Scientist: The target is a bacterial iron-sulfur cluster assembly accessory protein: MSYAITLTEKAAEEFKQMQKEEKKEGYGIKFDIFPAGCSGFQYFMDFAKEADSSDETVESEGLKIFIPKESLPLVNDCKIDYIEDEDGFKIDNPNLTSGGGGCGSGGCGSCESGCGS

The starting antibody Fv is: VH: QVQLVQSGAEVKKPGSSVKVSCKASGYRLKNYAIEWVRQAPGQGLEWMGIISLIMLFLDYNQRFKGRVTITADESTSTAYMELSSLRSEDTAVYYCARVKLEFGGYIELWGQGTLVTVSS VL: DIVMTQTPLSLSVTPGQPASISCRSSQSVLSISGINILHWYLQKPGQSPQLLIYEASNRFSGVPDRFSGSGSGTDFTLKISRVEAEDVGVYYCMQSLELPATFGQGTKLEIK

This is the structural model for those sequences.
């Protein structure tokens, strides 16, 4: 199976700027996903010098992205964009289109009746 | 030196609001999430909510339902937590805390805490 | 919400002796990537909490190796191989797999 995570040019520029500010130039980006009942899913990102043995490595826009093998089916074909008007990252994940037991991305913490699992 | 410095102690009347500030120094506030945790006298820790400027994410513990507002201002490197409709049960030390980049992380840095006393 | 239950709630230990604190979650805190999203904090008297152990078993920078964490899924243990006077305080476990993040009730460690 071919795995791809796509950074837009703007997202890659912002990650490189963050790496510079954190004195982690040349590092890759650890990217993971945690299933979370009411909130659906949570993403984890951090700068890592190298991949763990359980990671797959993909490249986009000159950056290495390290993804745990177990998480690949849930994050494959994700697009990470940087939205200038919002001054932040947006993750578009086609694997989470609906009904993953969650009340929606990020906001499920306030949802009581919609979190059935 | 990386640190979170919070505003000073406050004494408030029931029904009023308090806004606690949390200034990040030694790093760019936007690069980490900020969580808020409180501790009533002699009690345990209670998670209040989280803001991530870089991930455009904001969430609250449902038990505060509408009384908590968390904001951040990158230009001043300062996060804020406002608690409205104060009750005596809201007397607590309020902490801001830096979470390793994004969600599912651990708290690696705590502010010094801000005592808010709610009394008539 | 995931409920975190600590036992004991209080512990009195002779210096040099071991101590063990249990944390049980109402649901598994094991991620699909195999990481237990369970952390341990120490709050010394009059101080903010500080991180001891992250992701069940990893010691944070500067934490003495007499501290160790173990467990998986729903049952976790913090051990101190030889308690010292500086270890006095309240120990909390925390899960951050699901929001709201939740803490155990705390375990107060005292020296006899």
């Amino acid at each position: 199976m071919s795995y791809a995570i796509t950074l837009t040019e703007k997202a890659a520029e912002e990650f490189k700027q963050m790496q510079k500010e954190e004195k982690k130039e040349g590092y890759g980006i650890k990217f993971d996903i945690f299933p979370a009942g009411c909130s659906g899913f949570q993403y984890f990102m951090d700068f890592a010098k190298e991949a763990d043995s359980s990671d797959e490595t993909v490249e986009s826009e000159g950056l290495k992205i390290f993804i745990p093998k177990e998480s690949l089916p849930l994050v494959n074909d994700c697009k990470i964009d940087y939205i200038e008007d919002e001054d932040g990252f947006k993750i578009d994940n086609p694997n989470l289109t609906s009904g993953g037991g969650g009340c929606g991305s990020g906001g499920c913490g306030s949802c009581e009746s919609g979190c059935g699992s | 030196q990386v640190q979170l410095v919070q505003s000073g102690a406050e004494v408030k009347k029931p029904g009023s609001s308090v806004k606690v500030s949390c200034k990040a120094s030694g790093y760019r506030l936007k690069n980490y999430a900020i969580e808020w945790v409180r501790q009533a006298p002699g009690q345990g820790l209670e998670w209040m909510g989280i803001i991530s400027l870089i991930m455009l994410f904001l969430d609250y513990n449902q038990r505060f339902k509408g009384r908590v507002t968390i904001t951040a201002d990158e230009s001043t490197s300062t996060a804020y937590m406002e608690l409205s409709s104060l009750r005596s049960e809201d007397t607590a030390v309020y902490y801001c805390a830096r979470v390793k980049l994004e969600f599912g992380g651990y708290i690696e840095l705590w502010g010094q805490g801000t005592l808010v006393t709610v009394s008539s | 919400d995931i409920v975190m239950t600590q036992t004991p709630l209080s512990l009195s230990v002779t210096p040099g002796q071991p101590a063990s604190i249990s944390c049980r979650s109402s649901q598994s805190v094991l991620s699909i990537s195999g990481i237990n999203i369970l952390h341990w904090y120490l709050q010394k008297p009059g101080q903010s909490p500080q991180l001891l152990i992250y992701e069940a078993s990893n010691r944070f920078s500067g934490v003495p190796d007499r501290f160790s964490g173990s467990g998986s899924g729903t049952d976790f243990t913090l051990k101190i191989s030889r308690v010292e006077a500086e270890d006095v305080g309240v120990y909390y476990c925390m899960q951050s797999l699901e929001l709201p993040a939740t803490f155990g009730q705390g375990t107060k460690l005292e020296i006899k």

Colleague: All structures and changes in binding here are computed predictions, not laboratory measurements.

Scientist: Take H: and L: as the antibody's heavy and light chains, each numbered sequentially, and unprefixed residues as the target's. Does H:E102I hold the target more tightly?

Colleague: Yes, far more tightly, by prediction. In CDR-H3, H:Glu102 lies against Phe44 and Met45, whereas isoleucine meets Phe15, Met45 and Phe47. This nonpolar patch probably suits a hydrocarbon better than a carboxylate, which is costly to strip of water. The variant becomes the reference, on which substitutions are made and judged.

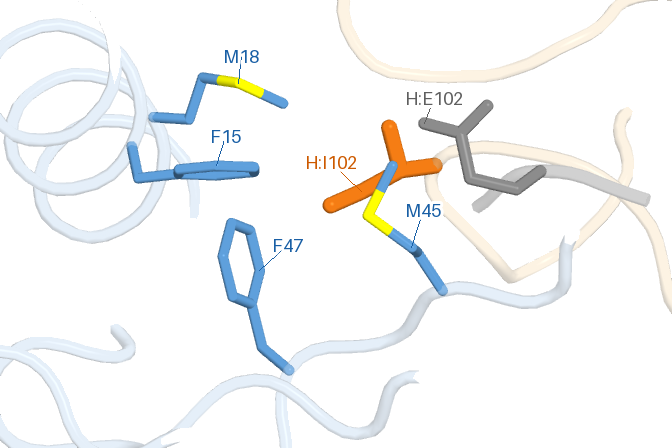
H:E102I near Phe15, Met45 and Phe47, with the old binder overlaid on the new pose, the old side chain gray, the new orange and target residues blue. These views use one predicted model apiece and draw its polar contacts as dashes; some don't hold up in repeat predictions, and the text doesn't count them.

Scientist: Is H:I54V a gain or a loss for binding?

Colleague: A large predicted loss. Valine keeps this CDR-H2 position's packing and backbone hydrogen bond with Phe89 but no longer reaches Met18. Being one carbon shorter, it may leave a gap that new contacts elsewhere cannot offset.

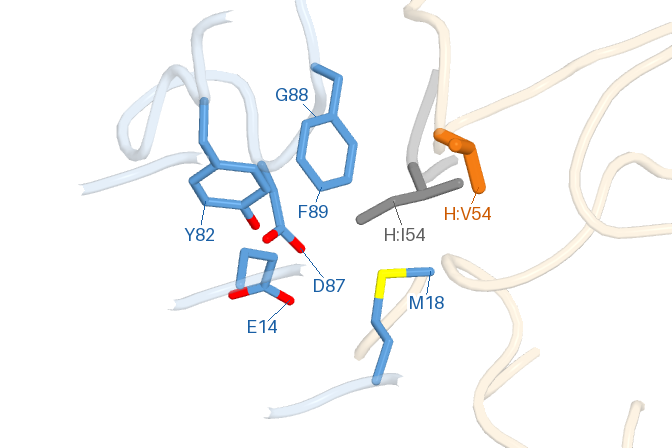
H:I54V beside Met18 and Phe89.

Scientist: Might H:G105T/I107L bind more poorly?

Colleague: No, it is expected to bind better. In CDR-H3, H:Gly105 only grazes Phe44, while threonine rests against Phe34. Neither residue at H:107 makes lasting contact with the target. The added packing may help, but the substitutions come together, so neither can take the credit. Both enter the reference.

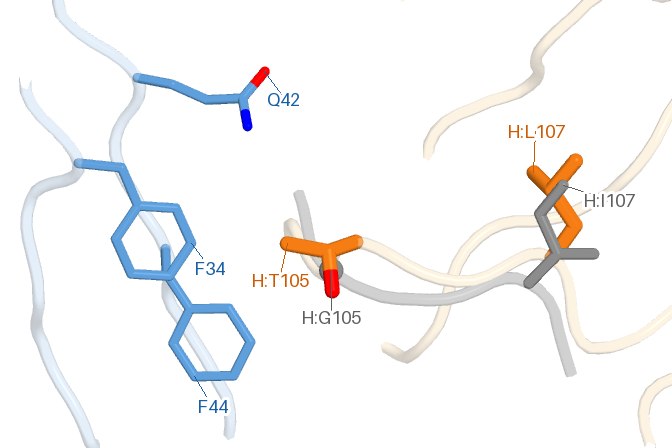
H:G105T/I107L with Phe34, Gln42 and Phe44.

Scientist: Does H:L56M tighten the grip?

Colleague: Seemingly not; the modelled grip stays similar. Like leucine, methionine lies against Glu86 and Gly88 from CDR-H2, and it also reaches Lys90. Meanwhile H:Lys30 trades its Asp87 contacts for a salt bridge with Glu14. Either flexible, nonpolar side chain appears to fit, and the reference keeps leucine.

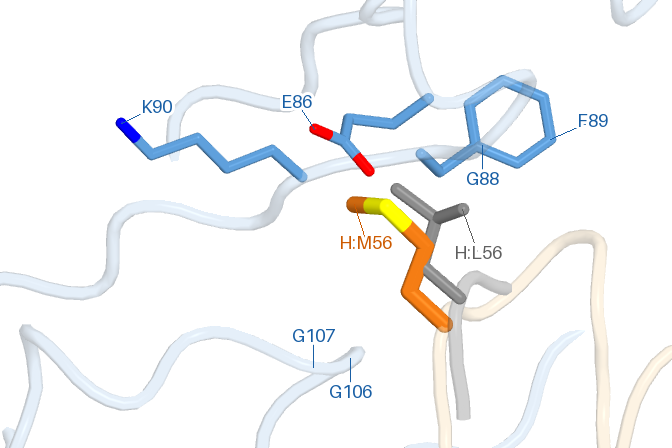
H:L56M near Glu86, Gly88 and Lys90.

Scientist: In your view, is L:S33H a gain or a loss?

Colleague: A large loss, as computed. In CDR-L1, L:Ser33 hydrogen-bonds to Asp32 and touches Pro68. Histidine keeps both contacts, adds a hydrogen bond to Ser71 and spreads onto Phe34 and Glu70. However, H:Thr105 leaves Phe34, H:Phe103 leaves Tyr43, and the L:Ser96 backbone loses its hydrogen bond to Gln42. The ring may gain its local contacts by displacing neighboring loops.

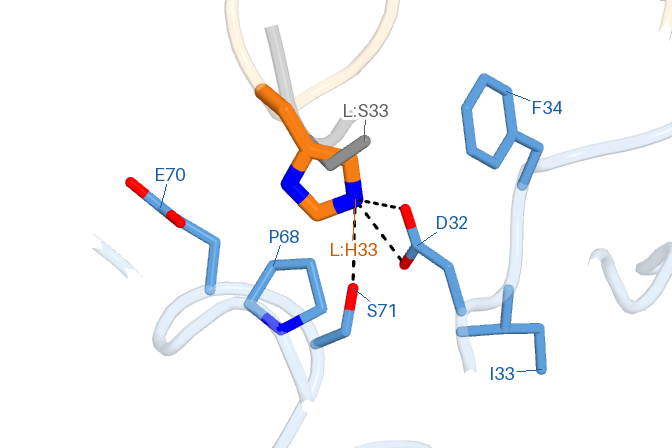
L:S33H among Asp32, Phe34, Pro68, Glu70 and Ser71.

Scientist: Might L:S33N weaken binding?

Colleague: Yes, much poorer binding is expected. Asparagine preserves the Asp32 and Pro68 contacts, so the local picture does not explain it. Farther away, H:Met55 gains Ile91, while H:Ile102 loses Asp46 and L:Ser96 loses Gln42. Perhaps even a little extra bulk shifts how the antibody sits.

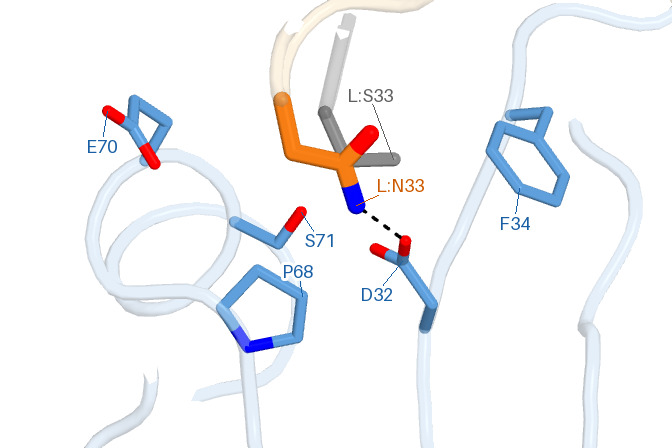
L:S33N beside Asp32 and Pro68.

Scientist: Does H:F103V/L:S33Y hold on more tightly?

Colleague: No, its predicted grip loosens greatly. In the reference, H:Phe103 touches Tyr43 and pairs its backbone with that of Met45, while L:Ser33 engages Asp32 and Pro68. The variant cannot be placed reliably on the target, so its contacts are unknown. Tyrosine might crowd the serine's site, but either substitution could be responsible.

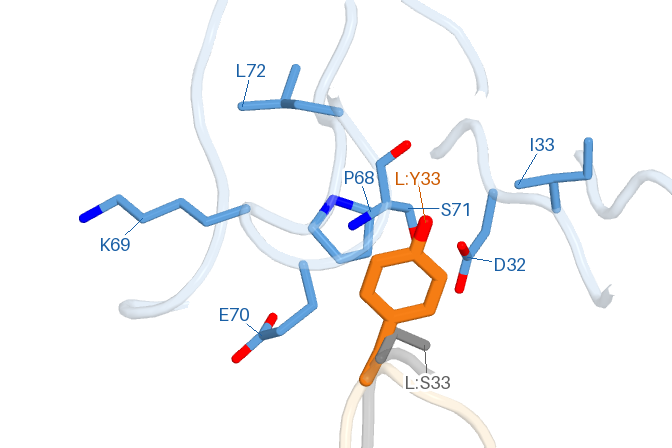
L:S33Y overlaid on the earlier design's pose, near Asp32, Pro68 and Ser71.

Scientist: Is H:F103L a gain or a loss?

Colleague: Seemingly neither; the prediction is a wash. Leucine gives up Tyr43 but retains the backbone hydrogen bond with Met45. Elsewhere, H:Met55 gains Ile91 and H:Arg28 loses its salt bridge to Glu14. The backbone may matter more here than the aromatic ring. The reference is unchanged.

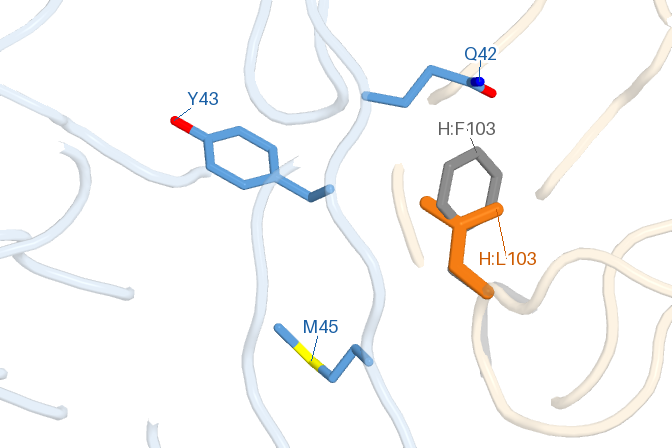
H:F103L with Gln42, Tyr43 and Met45.

Scientist: Would you expect H:K30I to bind more poorly?

Colleague: Yes, far poorer binding is predicted. In CDR-H1, H:Lys30 hydrogen-bonds to Tyr82 and to the backbone of Asp87, and lies along Asp87 in a salt bridge. Isoleucine merely brushes that aspartate. The site probably needs lysine's reach and charged, hydrogen-bonding tip. Asp87 alone is unlikely to explain this, since H:L56M loses those contacts without evident cost.

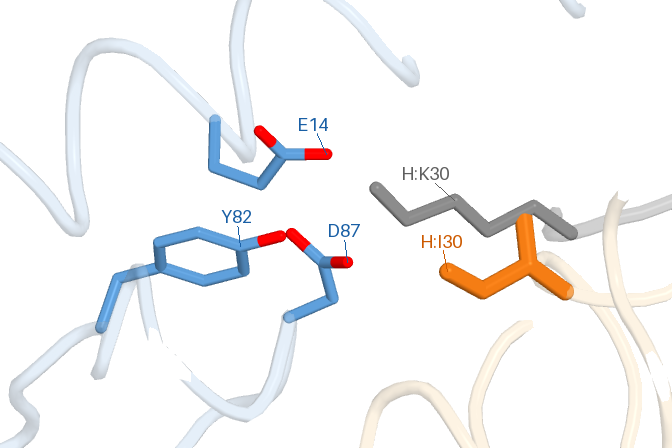
H:K30I near Glu14, Tyr82 and Asp87.

Scientist: Does L:S33V give a firmer hold?

Colleague: No, the modelled hold is much looser. Valine sits against Asp32 and Pro68 but lacks serine's hydroxyl for bonding to the aspartate. H:Phe103 also loses Tyr43, L:Ser96 loses Gln42, and H:Lys30 exchanges its bond to the Asp87 backbone for a Glu14 salt bridge. Since histidine and asparagine keep the Asp32 bond and still fare badly, this position seems to need small size, probably along with polarity.

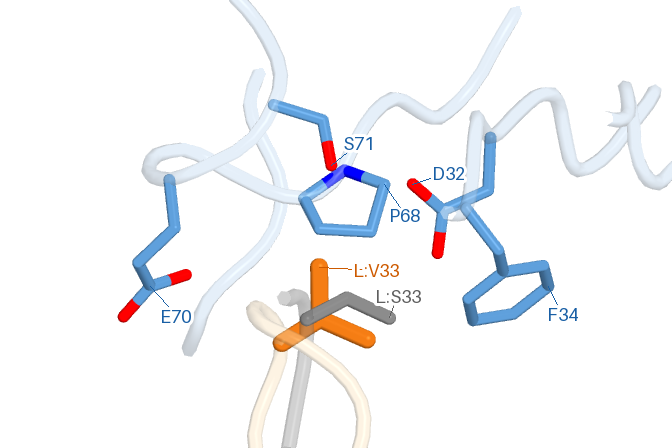
L:S33V beside Asp32, Phe34 and Pro68.

Scientist: Would you call H:I54T/L:L97R a gain or a loss?

Colleague: A predicted loss. Threonine retains isoleucine's contacts with Met18 and Phe89, though it brings a hydroxyl into nonpolar surroundings. In CDR-L3, L:Leu97 leans on Phe34, whereas arginine meets Pro35. H:Ile102 also loses Asp46 and Phe47, and H:Phe103 loses Tyr43. Either polar replacement could be unsettling the hydrophobic packing.

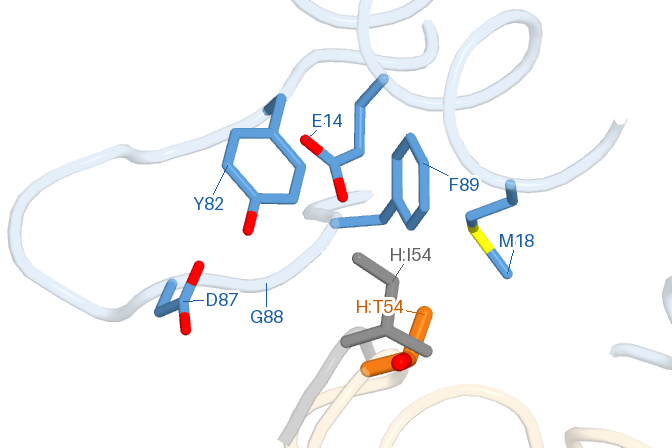
H:I54T near Met18 and Phe89.

Scientist: Might H:L56Y bind less well?

Colleague: Yes, it is expected to bind far less well. Tyrosine keeps leucine's packing with Glu86 and Gly88 and adds hydrogen bonds to the side chain and backbone of Glu86. H:Lys30 gains Glu14 but loses the Asp87 backbone, and L:Ser96 loses Gln42. These shifts hardly explain so large a drop. As methionine is tolerated, the broad, rigid ring may be the difficulty.

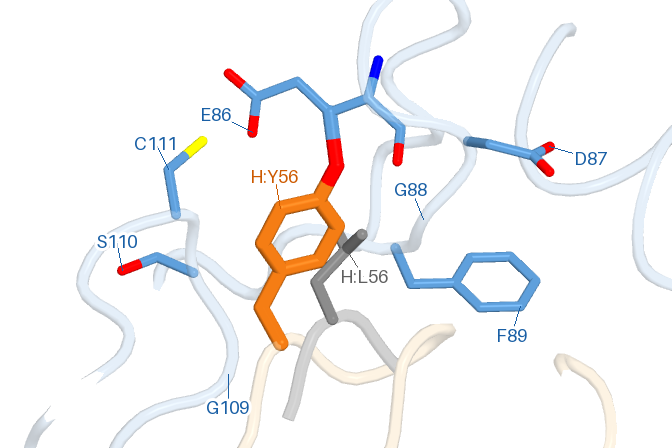
H:L56Y with Glu86, Asp87 and Gly88.

Scientist: Does H:I54Y/L:L97Q grip more tightly?

Colleague: No, the computed grip is far weaker. No dependable arrangement of the complex emerges, so the fate of the H:Ile54 contacts with Met18 and Phe89, and of L:Leu97 with Phe34, is unknown. Tyrosine may be too large or glutamine too polar; their effects cannot be separated.

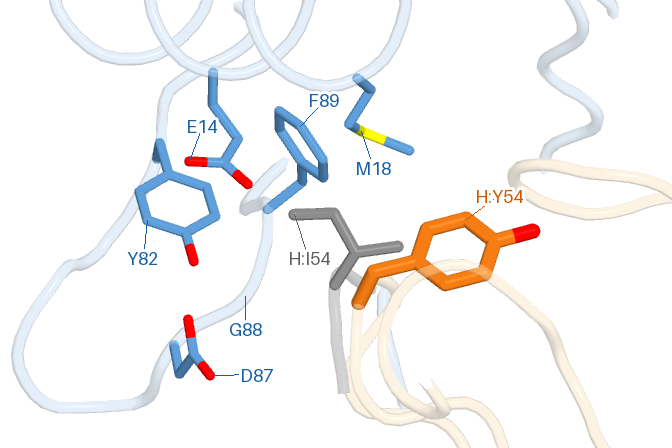
H:I54Y with Met18, Tyr82 and Phe89.

Scientist: Is H:L101G a gain or a loss for binding?

Colleague: A predicted gain. In CDR-H3, H:Leu101 presses against Glu22 and Phe47, while glycine only skims Met45 and Asp46. Its neighbor H:Ile102, however, gains a backbone-to-backbone hydrogen bond with Met45. Glycine's flexibility and small size may let the loop settle against that strand, outweighing the loss of H:Lys100 packing against Asp46 and of the L:Ser96 bond to Gln42. This variant becomes the reference.

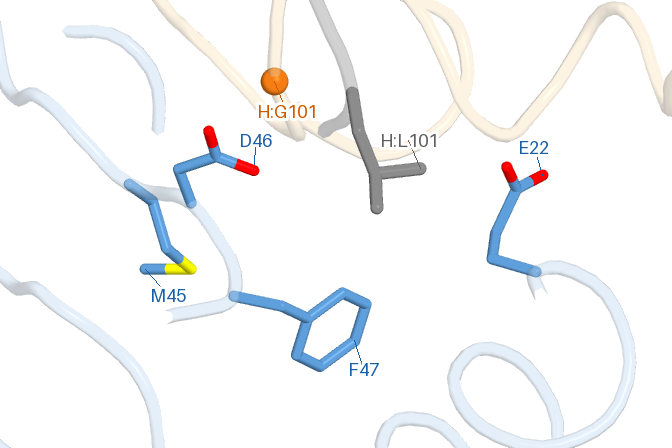
H:L101G among Glu22, Met45, Asp46 and Phe47.

Scientist: Which design ranks highest overall?

Colleague: The one carrying H:L101G/E102I/G105T/I107L, which has a confidently modelled interface and is predicted to bind far better than the start: VH: QVQLVQSGAEVKKPGSSVKVSCKASGYRLKNYAIEWVRQAPGQGLEWMGIISLIMLFLDYNQRFKGRVTITADESTSTAYMELSSLRSEDTAVYYCARVKGIFGTYLELWGQGTLVTVSS VL: DIVMTQTPLSLSVTPGQPASISCRSSQSVLSISGINILHWYLQKPGQSPQLLIYEASNRFSGVPDRFSGSGSGTDFTLKISRVEAEDVGVYYCMQSLELPATFGQGTKLEIK

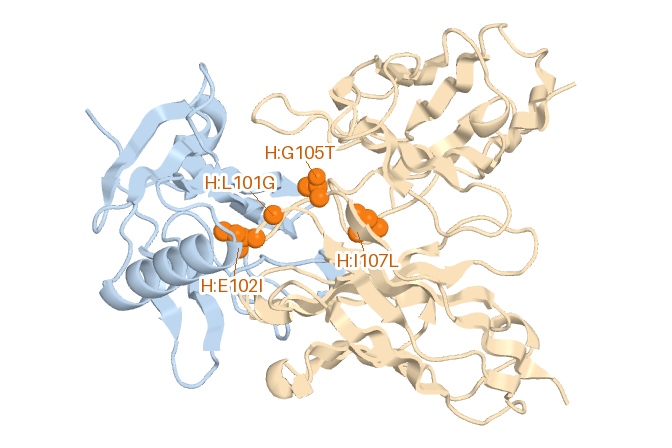
The whole final complex, with the target pale blue, the antibody pale orange and H:L101G/E102I/G105T/I107L as orange spheres.

Scientist: What does this target want from a binder?

Colleague: The predictions favor a CDR-H3 that pairs its backbone with Met45, with glycine at H:101 and nonpolar H:Ile102 against Phe15, Met18, Met45 and Phe47. Phenylalanine or leucine serves at H:103. H:Thr105 and H:Leu107 are favored as a pair, the threonine joining L:Leu97 on Phe34. In CDR-H2, they favor H:Ile54 spanning Met18 and Phe89, and leucine or methionine at H:56. The preferred polar anchors are long H:Lys30 at Tyr82 and Asp87, and small L:Ser33 at Asp32.

They disfavor glutamate at H:102, shortening H:Ile54 to valine, isoleucine at H:30, tyrosine at H:56 and larger residues at L:33, even when these add local contacts.